# Substitutions in a nanobody against a Microvirga DUF6455 protein

The target was a DUF6455 family protein from an unclassified Microvirga: MGSGSPKEPTLRARSWPRSRWVERQASLFGRMMERVGAQPGATARERFEGGFAAACRRCLACPNATDCGRWLEGGGAGEPPSFCANAAFLNRVRASGTA

The starting nanobody, numbered sequentially rather than by an antibody scheme, was: DVQLQASGGGSVQAGGSLRLSCVASQNIFDFMFMGWYRQVPGSQRERVALIFDERIDYAGSVEGRFTISRDNAKNSIYLQMNNLKPEDSAVYYCRAFGVRDYWGQGTQVTVSS

The predicted pose of the binder on its target:
């Protein structure tokens, strides 16, 4: 086993396990945005310039991927879960009515 | 909607180089994962390289030989392929994914012995 916590990938580390991790995190991010109604439509992207990229970066470094997956599998929707590092951003997009 | 246009394929001898380009019809690269995949007939598409922000990830079979890069001003990503081998022959596809999943039409790379 590695260290006690999952390690975040380096930018040039070994590829196969890391590509699955990147694809998993991308899927979780997309599903979360869909479930909470904060999708990056053209108007939302314009209004929240840079915000979706920052949210994506937070998901790539997220220590709560397992909790995120469970919340989604359990039918989570509407308000983002409190463990989500993007909760504040997603709530702003939801409240804007632009998503 | 978003369209991805891949180009730059061709035929080369083993040891040669090619540079693939993929241009998006809209500025999406700042919030989408981007990458190159390849497919040999009869097989599933396989990841070659991914890029997002400062993160880059390569398949082990191409690491050290291929380089992915991005130019946000041109809405483009590139794949520099050096020291090409016959097993690199495939149709190469660019992909943008995340909330939505977009694929380019592909560009053929053929590497002869």
């Amino acid at each position: 086993m590695g260290s006690g916590s999952p390690k975040e990938p380096t930018l040039r580390a070994r590829s196969w396990p890391r590509s699955r991790w990147v694809e998993r995190q991308a899927s979780l991010f997309g599903r979360m945005m869909e479930r909470v109604g904060a999708q990056p439509g053209a108007t939302a992207r314009e209004r929240f310039e840079g915000g979706f990229a920052a949210a994506c970066r937070r998901c790539l470094a997220c220590p709560n991927a397992t909790d995120c997956g469970r919340w989604l599998e359990g039918g989570g929707a509407g308000e983002p879960p409190s463990f989500c590092a993007n909760a504040a951003f997603l709530n702003r997009v939801r409240a804007s009515g632009t998503a | 909607d978003v369209q991805l246009q891949a180009s730059g394929g061709g035929s080369v001898q083993a040891g040669g180089s090619l540079r693939l380009s993929c241009v998006a019809s809209q500025n999406i690269f700042d919030f989408m994962f981007m990458g190159w995949y390849r497919q040999v007939p009869g097989s599933q598409r396989e990841r070659v390289a991914l890029i997002f922000d400062e993160r880059i990830d390569y398949a082990g079979s191409v690491e050290g030989r291929f380089t992915i890069s991005r130019d946000n001003a041109k809405n483009s990503i590139y794949l520099q392929m050096n020291n090409l081998k016959p097993e690199d022959s495939a149709v190469y596809y660019c992909r943008a994914f995340g909330v939505r999943d977009y694929w380019g039409q592909g560009t053929q790379v053929t590497v002869s012995s």

Every structure here, and the effect of every sequence change, was computed rather than measured.

(1) Predicted affinity after p.Asp57Ser was about unchanged. In the binder's CDR2, Asp57 had rested against target Arg18 and Ser19, hydrogen-bonding to the latter's backbone. The pose shifted and serine met target Trp16 instead, perhaps an even trade. The starting design was kept.

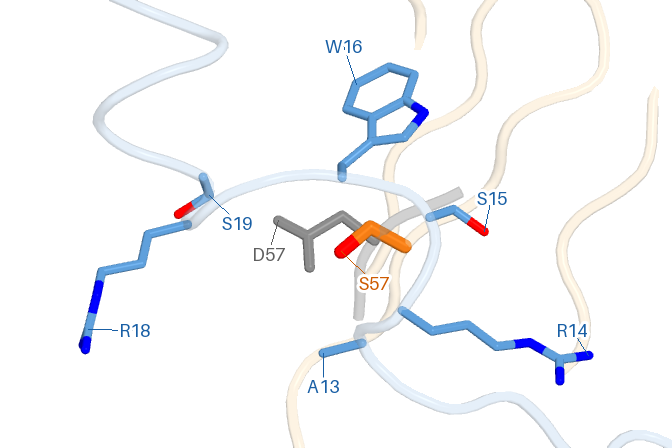
The p.Asp57Ser site near target Trp16, Arg18 and Ser19, with the old side chain gray, the new one orange and target residues blue. Only one of the repeated predictions is pictured each time, with dashes for its possible hydrogen bonds; the text counts only contacts that most of the models share.

(2) The way I see it, p.Phe52Asn was a predicted loss for binding. The binder's Phe52, in CDR2, had covered target Cys56, Arg57 and Leu60. A small polar amide probably could not replace that ring, although this variant could not be placed reliably on the target.

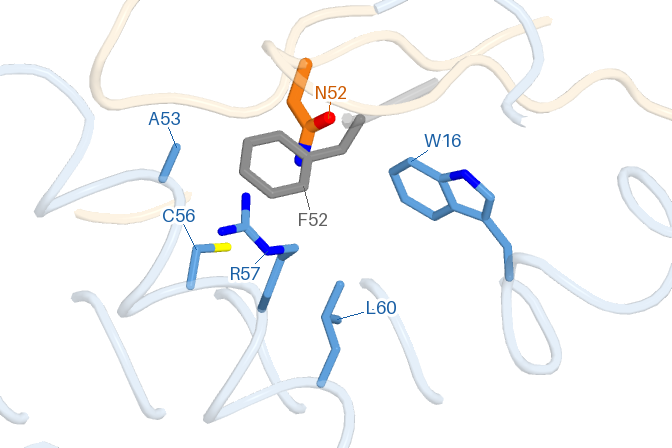
The p.Phe52Asn site with target Cys56, Arg57 and Leu60.

(3) The p.Phe52Trp variant, modelled with the target, was seemingly a stronger binder. The pose shifted, and the larger ring lay on target Val22 instead of Cys56, Arg57 and Leu60. Binder Asp30 gained a salt bridge to target Arg45, binder Asp57 gained a hydrogen bond to target Ser19, and binder Arg100 replaced Phe31 against target Pro40. The benefit may have come from this whole rearrangement. This became the best design so far.

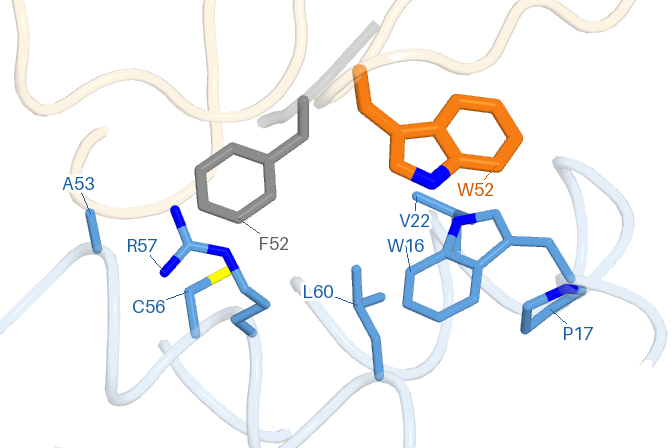
The p.Phe52Trp site with target Val22, Cys56, Arg57 and Leu60.

(4) Predicted affinity after p.Leu50Ile was reduced. Leu50, in the binder's CDR2, had touched target Ser19 and Glu23. Isoleucine is just as hydrophobic but branches nearer the backbone, so shape may have mattered; no dependable pose emerged to confirm that.

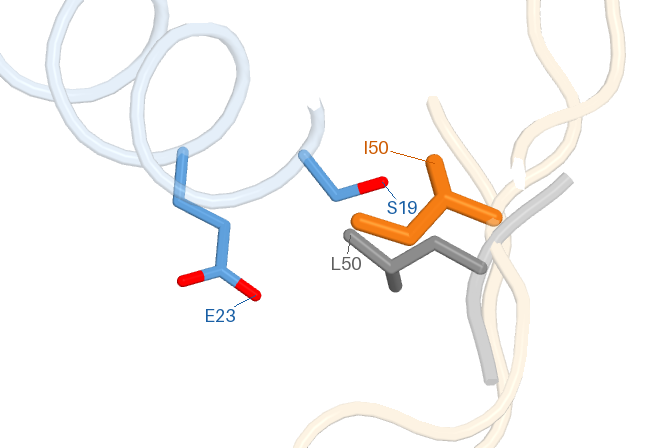
The p.Leu50Ile site with target Ser19 and Glu23.

(5) I read p.Asp30Met/p.Phe33Ile/p.Asp57Tyr as a predicted loss. It removed the binder's Asp30 salt bridge to target Arg45, its Phe33 ring over target Val22, Ala26, Cys56 and Leu60, and its Asp57 carboxylate beside target Ser19. The new pose was uncertain, and no single substitution could be blamed.

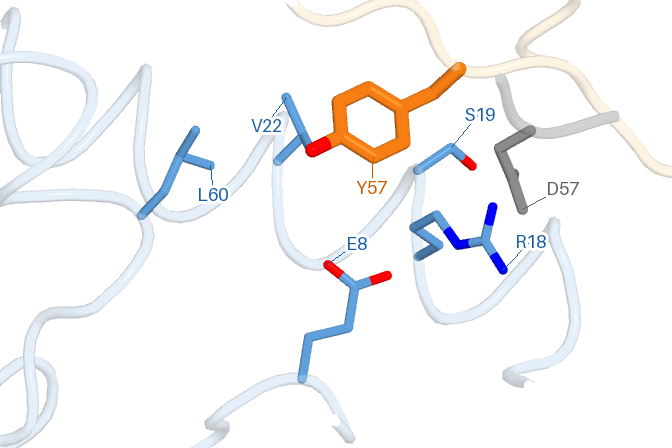
The p.Asp57Tyr site with target Arg18, Ser19 and Val22.

(6) The p.Phe97Leu variant was, as modelled, seemingly a weaker binder. Phe97, in the binder's CDR3, had lain against target Glu23 and Ala26. A flat ring may suit that helical surface better than leucine, whose own contacts remained unresolved.

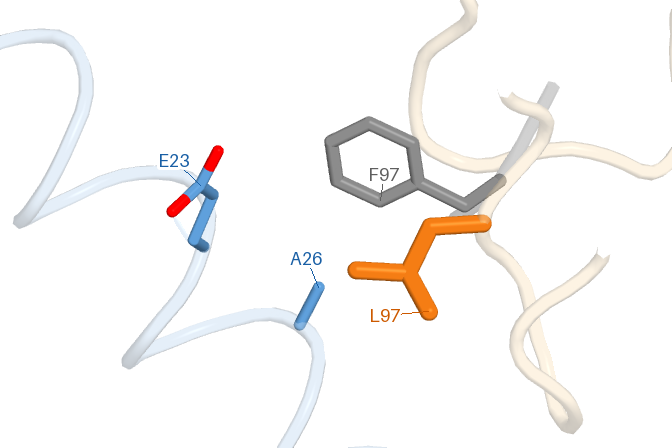
The p.Phe97Leu site with target Glu23 and Ala26.

(7) Expected affinity after p.Leu50Tyr was lower. The variant had no trustworthy pose, but a bulky phenol plausibly fitted poorly where the binder's leucine had met target Ser19 and Glu23.

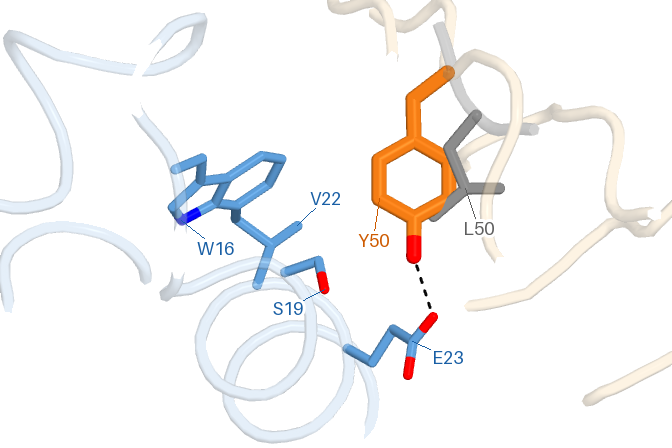
The p.Leu50Tyr site with target Ser19, Val22 and Glu23.

(8) To my eye, p.Leu50Thr/p.Arg95Ile/p.Gly98Ala was a large predicted loss. Besides losing Leu50, the binder changed at two CDR3 positions: Arg95 had only grazed target Glu23, and Gly98 target Phe29 and Cys56. Lost packing, lost charge or a stiffer loop could each have contributed, and the complex was too uncertain to say more.

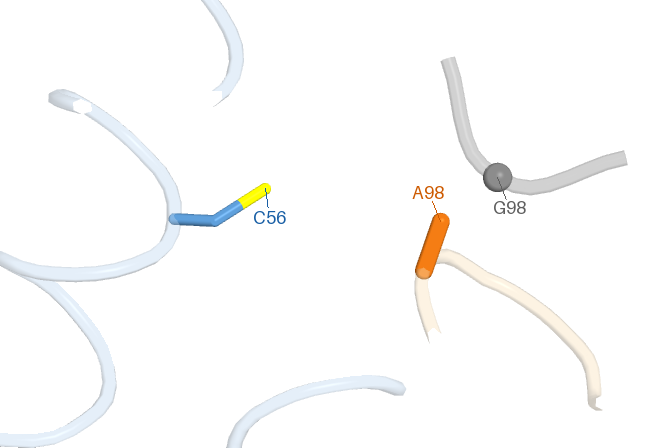
The p.Gly98Ala site with target Cys56.

(9) The p.Phe29Ser variant, modelled in complex, was seemingly a far stronger binder. Neither residue at this CDR1 position kept a steady contact with the target, so direct contacts did not explain the result. Elsewhere, binder Phe97 gained packing against target Val22, and binder Arg100 against target Arg45; perhaps removing the ring let the loops settle differently. Ser29 joined Trp52 in the best design so far.

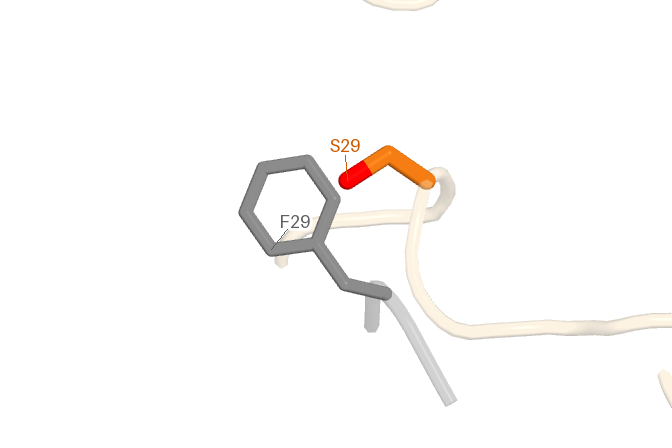
The p.Phe29Ser site, with no target residue near enough to draw.

(10) Predicted affinity after p.Met32Arg/p.Arg55Asn/p.Val99Ser was sharply reduced. Binder Met32 had leaned on target Ala53, Cys56 and Arg57, and binder Val99 on target Pro40 and Phe52, while binder Arg55 had no lasting partner. Putting charged or polar groups into two largely hydrophobic contacts was a likely cause, though no reliable pose was found.

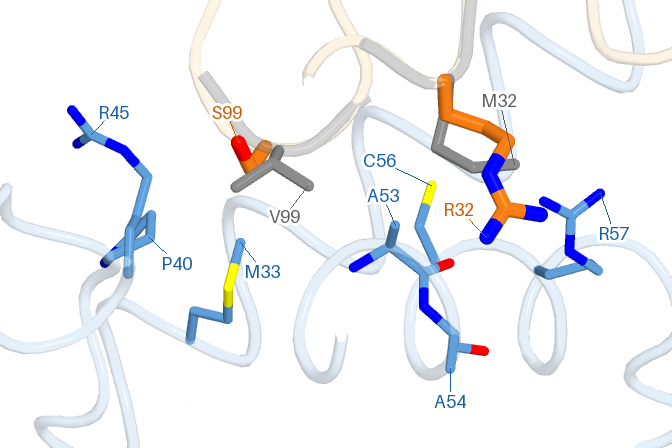
The p.Met32Arg/p.Val99Ser sites, laid onto the earlier design's pose, with target Pro40, Ala53, Cys56 and Arg57.

(11) As I see it, p.Asp30Leu/p.Phe33Ala/p.Val99Phe was a predicted gain. Where valine had touched target Pro40 and Phe52, binder Phe99 also reached Met33, Arg45 and Phe89, and made a backbone hydrogen bond to target Gln39. Binder Asp30 had by then no steady contact, whereas Leu30 lay along target Arg45, Glu46 and Glu49. Binder Ala33 gave up the old ring's broad contact and merely brushed target Val22. In the shifted pose, binder Gln26 and Ser29 hydrogen-bonded to target Arg45 and Glu49 respectively, while binder Asp53 lost its salt bridge to target Arg57. The new contacts apparently outweighed the losses, and all three substitutions were carried forward, their separate contributions unknown.

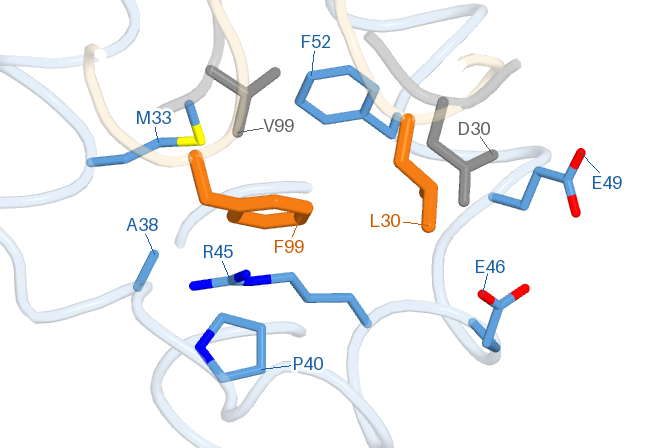
The p.Asp30Leu/p.Val99Phe sites, with the old binder laid onto the new pose, near target Met33, Pro40, Arg45, Glu49 and Phe52.

(12) The p.Phe31Arg/p.Leu50Ile/p.Phe99Gly variant was modelled as a far weaker binder. Binder Gly99 only skimmed the patch the ring had filled, and Ile50 touched target Glu23 instead of Ser19 and Val22. Binder Arg31, replacing a scarcely engaged ring, formed a salt bridge with target Glu49, but the pose moved and the hydrogen bonds from binder Gln26 and Ser29 disappeared. The new charge pair evidently did not compensate.

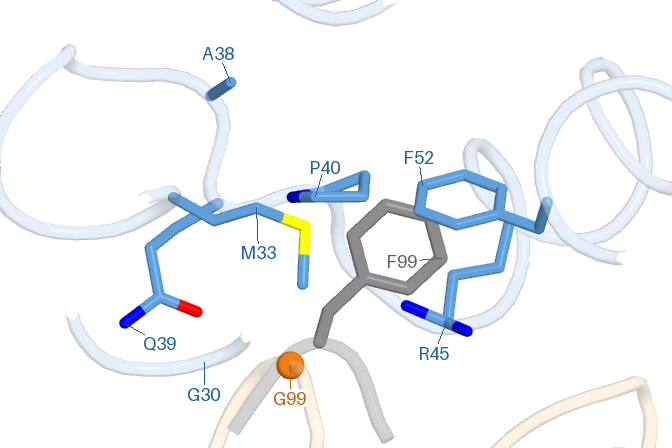
The p.Phe99Gly site with target Met33, Gln39, Pro40, Arg45 and Phe52.

(13) Computed affinity after p.Leu50Gln/p.Asp57Glu/p.Phe99Leu was reduced. The binder's longer Glu57 added a salt bridge to target Arg18, but Gln50 lost target Val22, and Leu99 touched target Pro40, Phe52 and Cys56 without reaching Met33 or Phe89. The pose shifted, separating binder Ser29 from target Glu49. Again, a salt bridge seemed a poor exchange for hydrophobic packing.

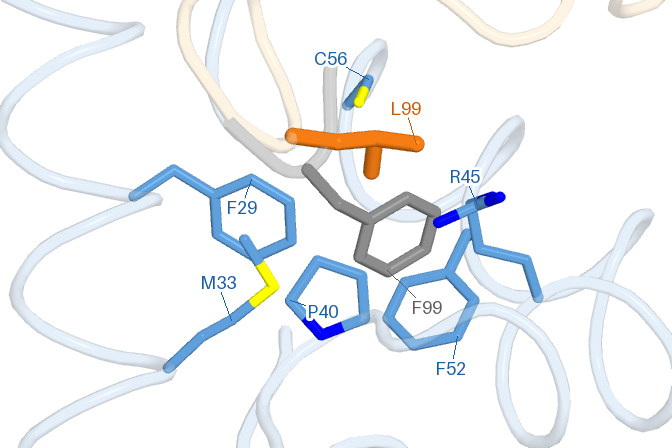
The p.Phe99Leu site, with the old binder laid onto the new pose, near target Met33, Pro40, Phe52 and Cys56.

(14) I took p.Leu30Asp/p.Asp57Glu/p.Phe99Trp as a predicted loss. Binder Glu57 preserved the hydrogen bonds to target Ser19, but Trp99 retained only target Met33 and Pro40, suggesting that a bigger ring fitted less well. Binder Asp30 lost leucine's contacts, possibly repelled by target Glu46 and Glu49, and binder Gln26 and Ser29 lost their hydrogen bonds.

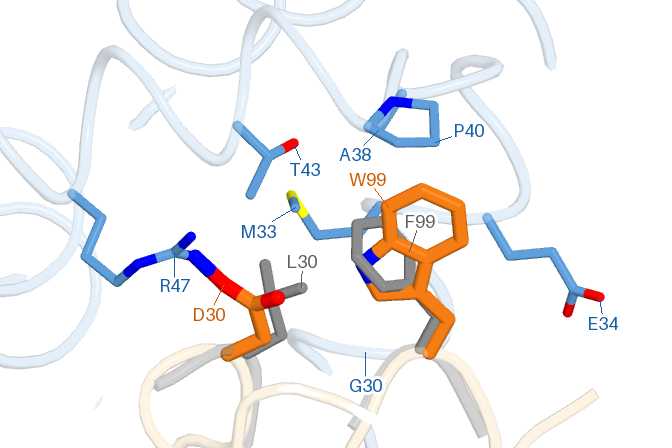
The p.Leu30Asp/p.Phe99Trp sites, with the old binder laid onto the new pose, near target Met33, Glu34 and Pro40.

(15) The p.Leu30Asp/p.Met32Leu/p.Phe99Val variant, modelled with the target, seemed a far weaker binder. Binder Val99 held only target Met33 and Pro40, Asp30 made glancing contacts, and Leu32 lost target Gln25. Asp30 and Val99 had served the binder earlier, but alongside Phe33, whose absence may have made their return costlier.

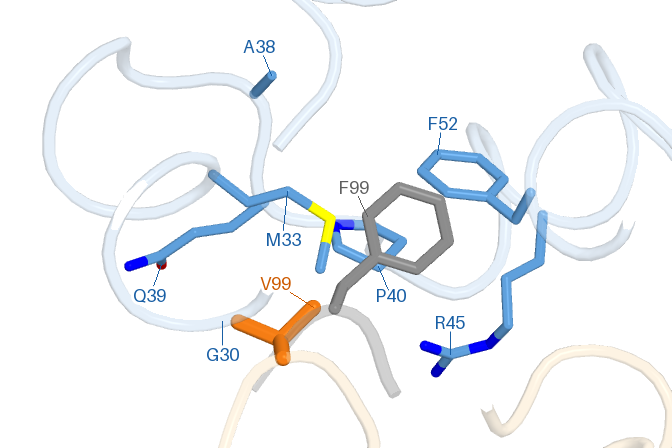
The p.Phe99Val site with target Met33, Pro40, Arg45 and Phe52.

(16) Predicted affinity after p.Glu54Gly was essentially unchanged. Neither residue at this CDR2 position engaged the target consistently, which probably explained the indifference. The substitution was not kept.

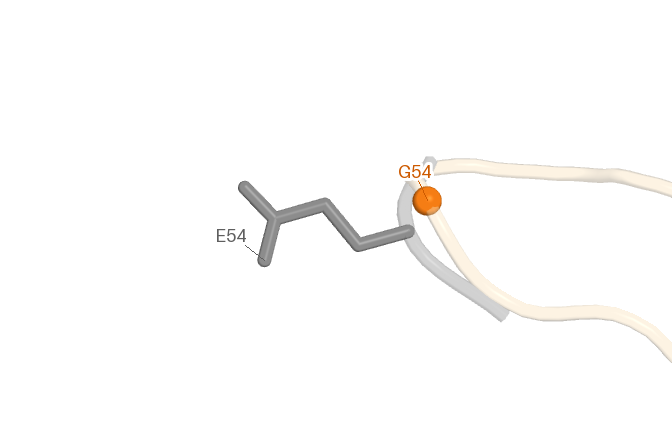
The p.Glu54Gly site, with no target residue near enough to draw.

The best design overall was variant 11, carrying p.Phe29Ser/p.Asp30Leu/p.Phe33Ala/p.Phe52Trp/p.Val99Phe. Its interface was modelled confidently, and it was predicted to bind far better than the start. Its sequence was: DVQLQASGGGSVQAGGSLRLSCVASQNISLFMAMGWYRQVPGSQRERVALIWDERIDYAGSVEGRFTISRDNAKNSIYLQMNNLKPEDSAVYYCRAFGFRDYWGQGTQVTVSS

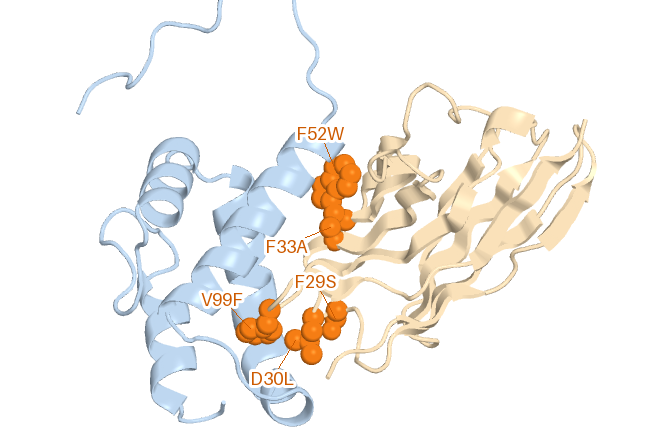
The final complex, with the target pale blue, the binder pale orange and the side chains that differ from the start as orange spheres.

So what did this target want? The predictions favored phenylalanine at binder position 99, against target Met33, Pro40, Phe52 and Phe89, and leucine at 30, along target Arg45, Glu46 and Glu49, although neither was tested alone. Single substitutions supported a small, polar Ser29 in the binder, together with Leu50, Trp52 and Phe97, which finally covered the target helix from Arg18 to Ala26.

Polar contacts surrounded that packing. Binder Tyr37, Arg47 and Arg95 met target Glu23; binder Asp1, Gln26 and Tyr102 met target Arg45; and binder Arg100 paired with target Glu34. Binder Asp57 hydrogen-bonded to target Ser19, though serine had been tolerated there early on.

The predictions disfavored replacing the binder's Leu50 or removing its rings at 52 and 97. In combined substitutions, they also disfavored shrinking or enlarging Phe99, returning to aspartate at 30, and gaining salt bridges at the expense of hydrophobic fit.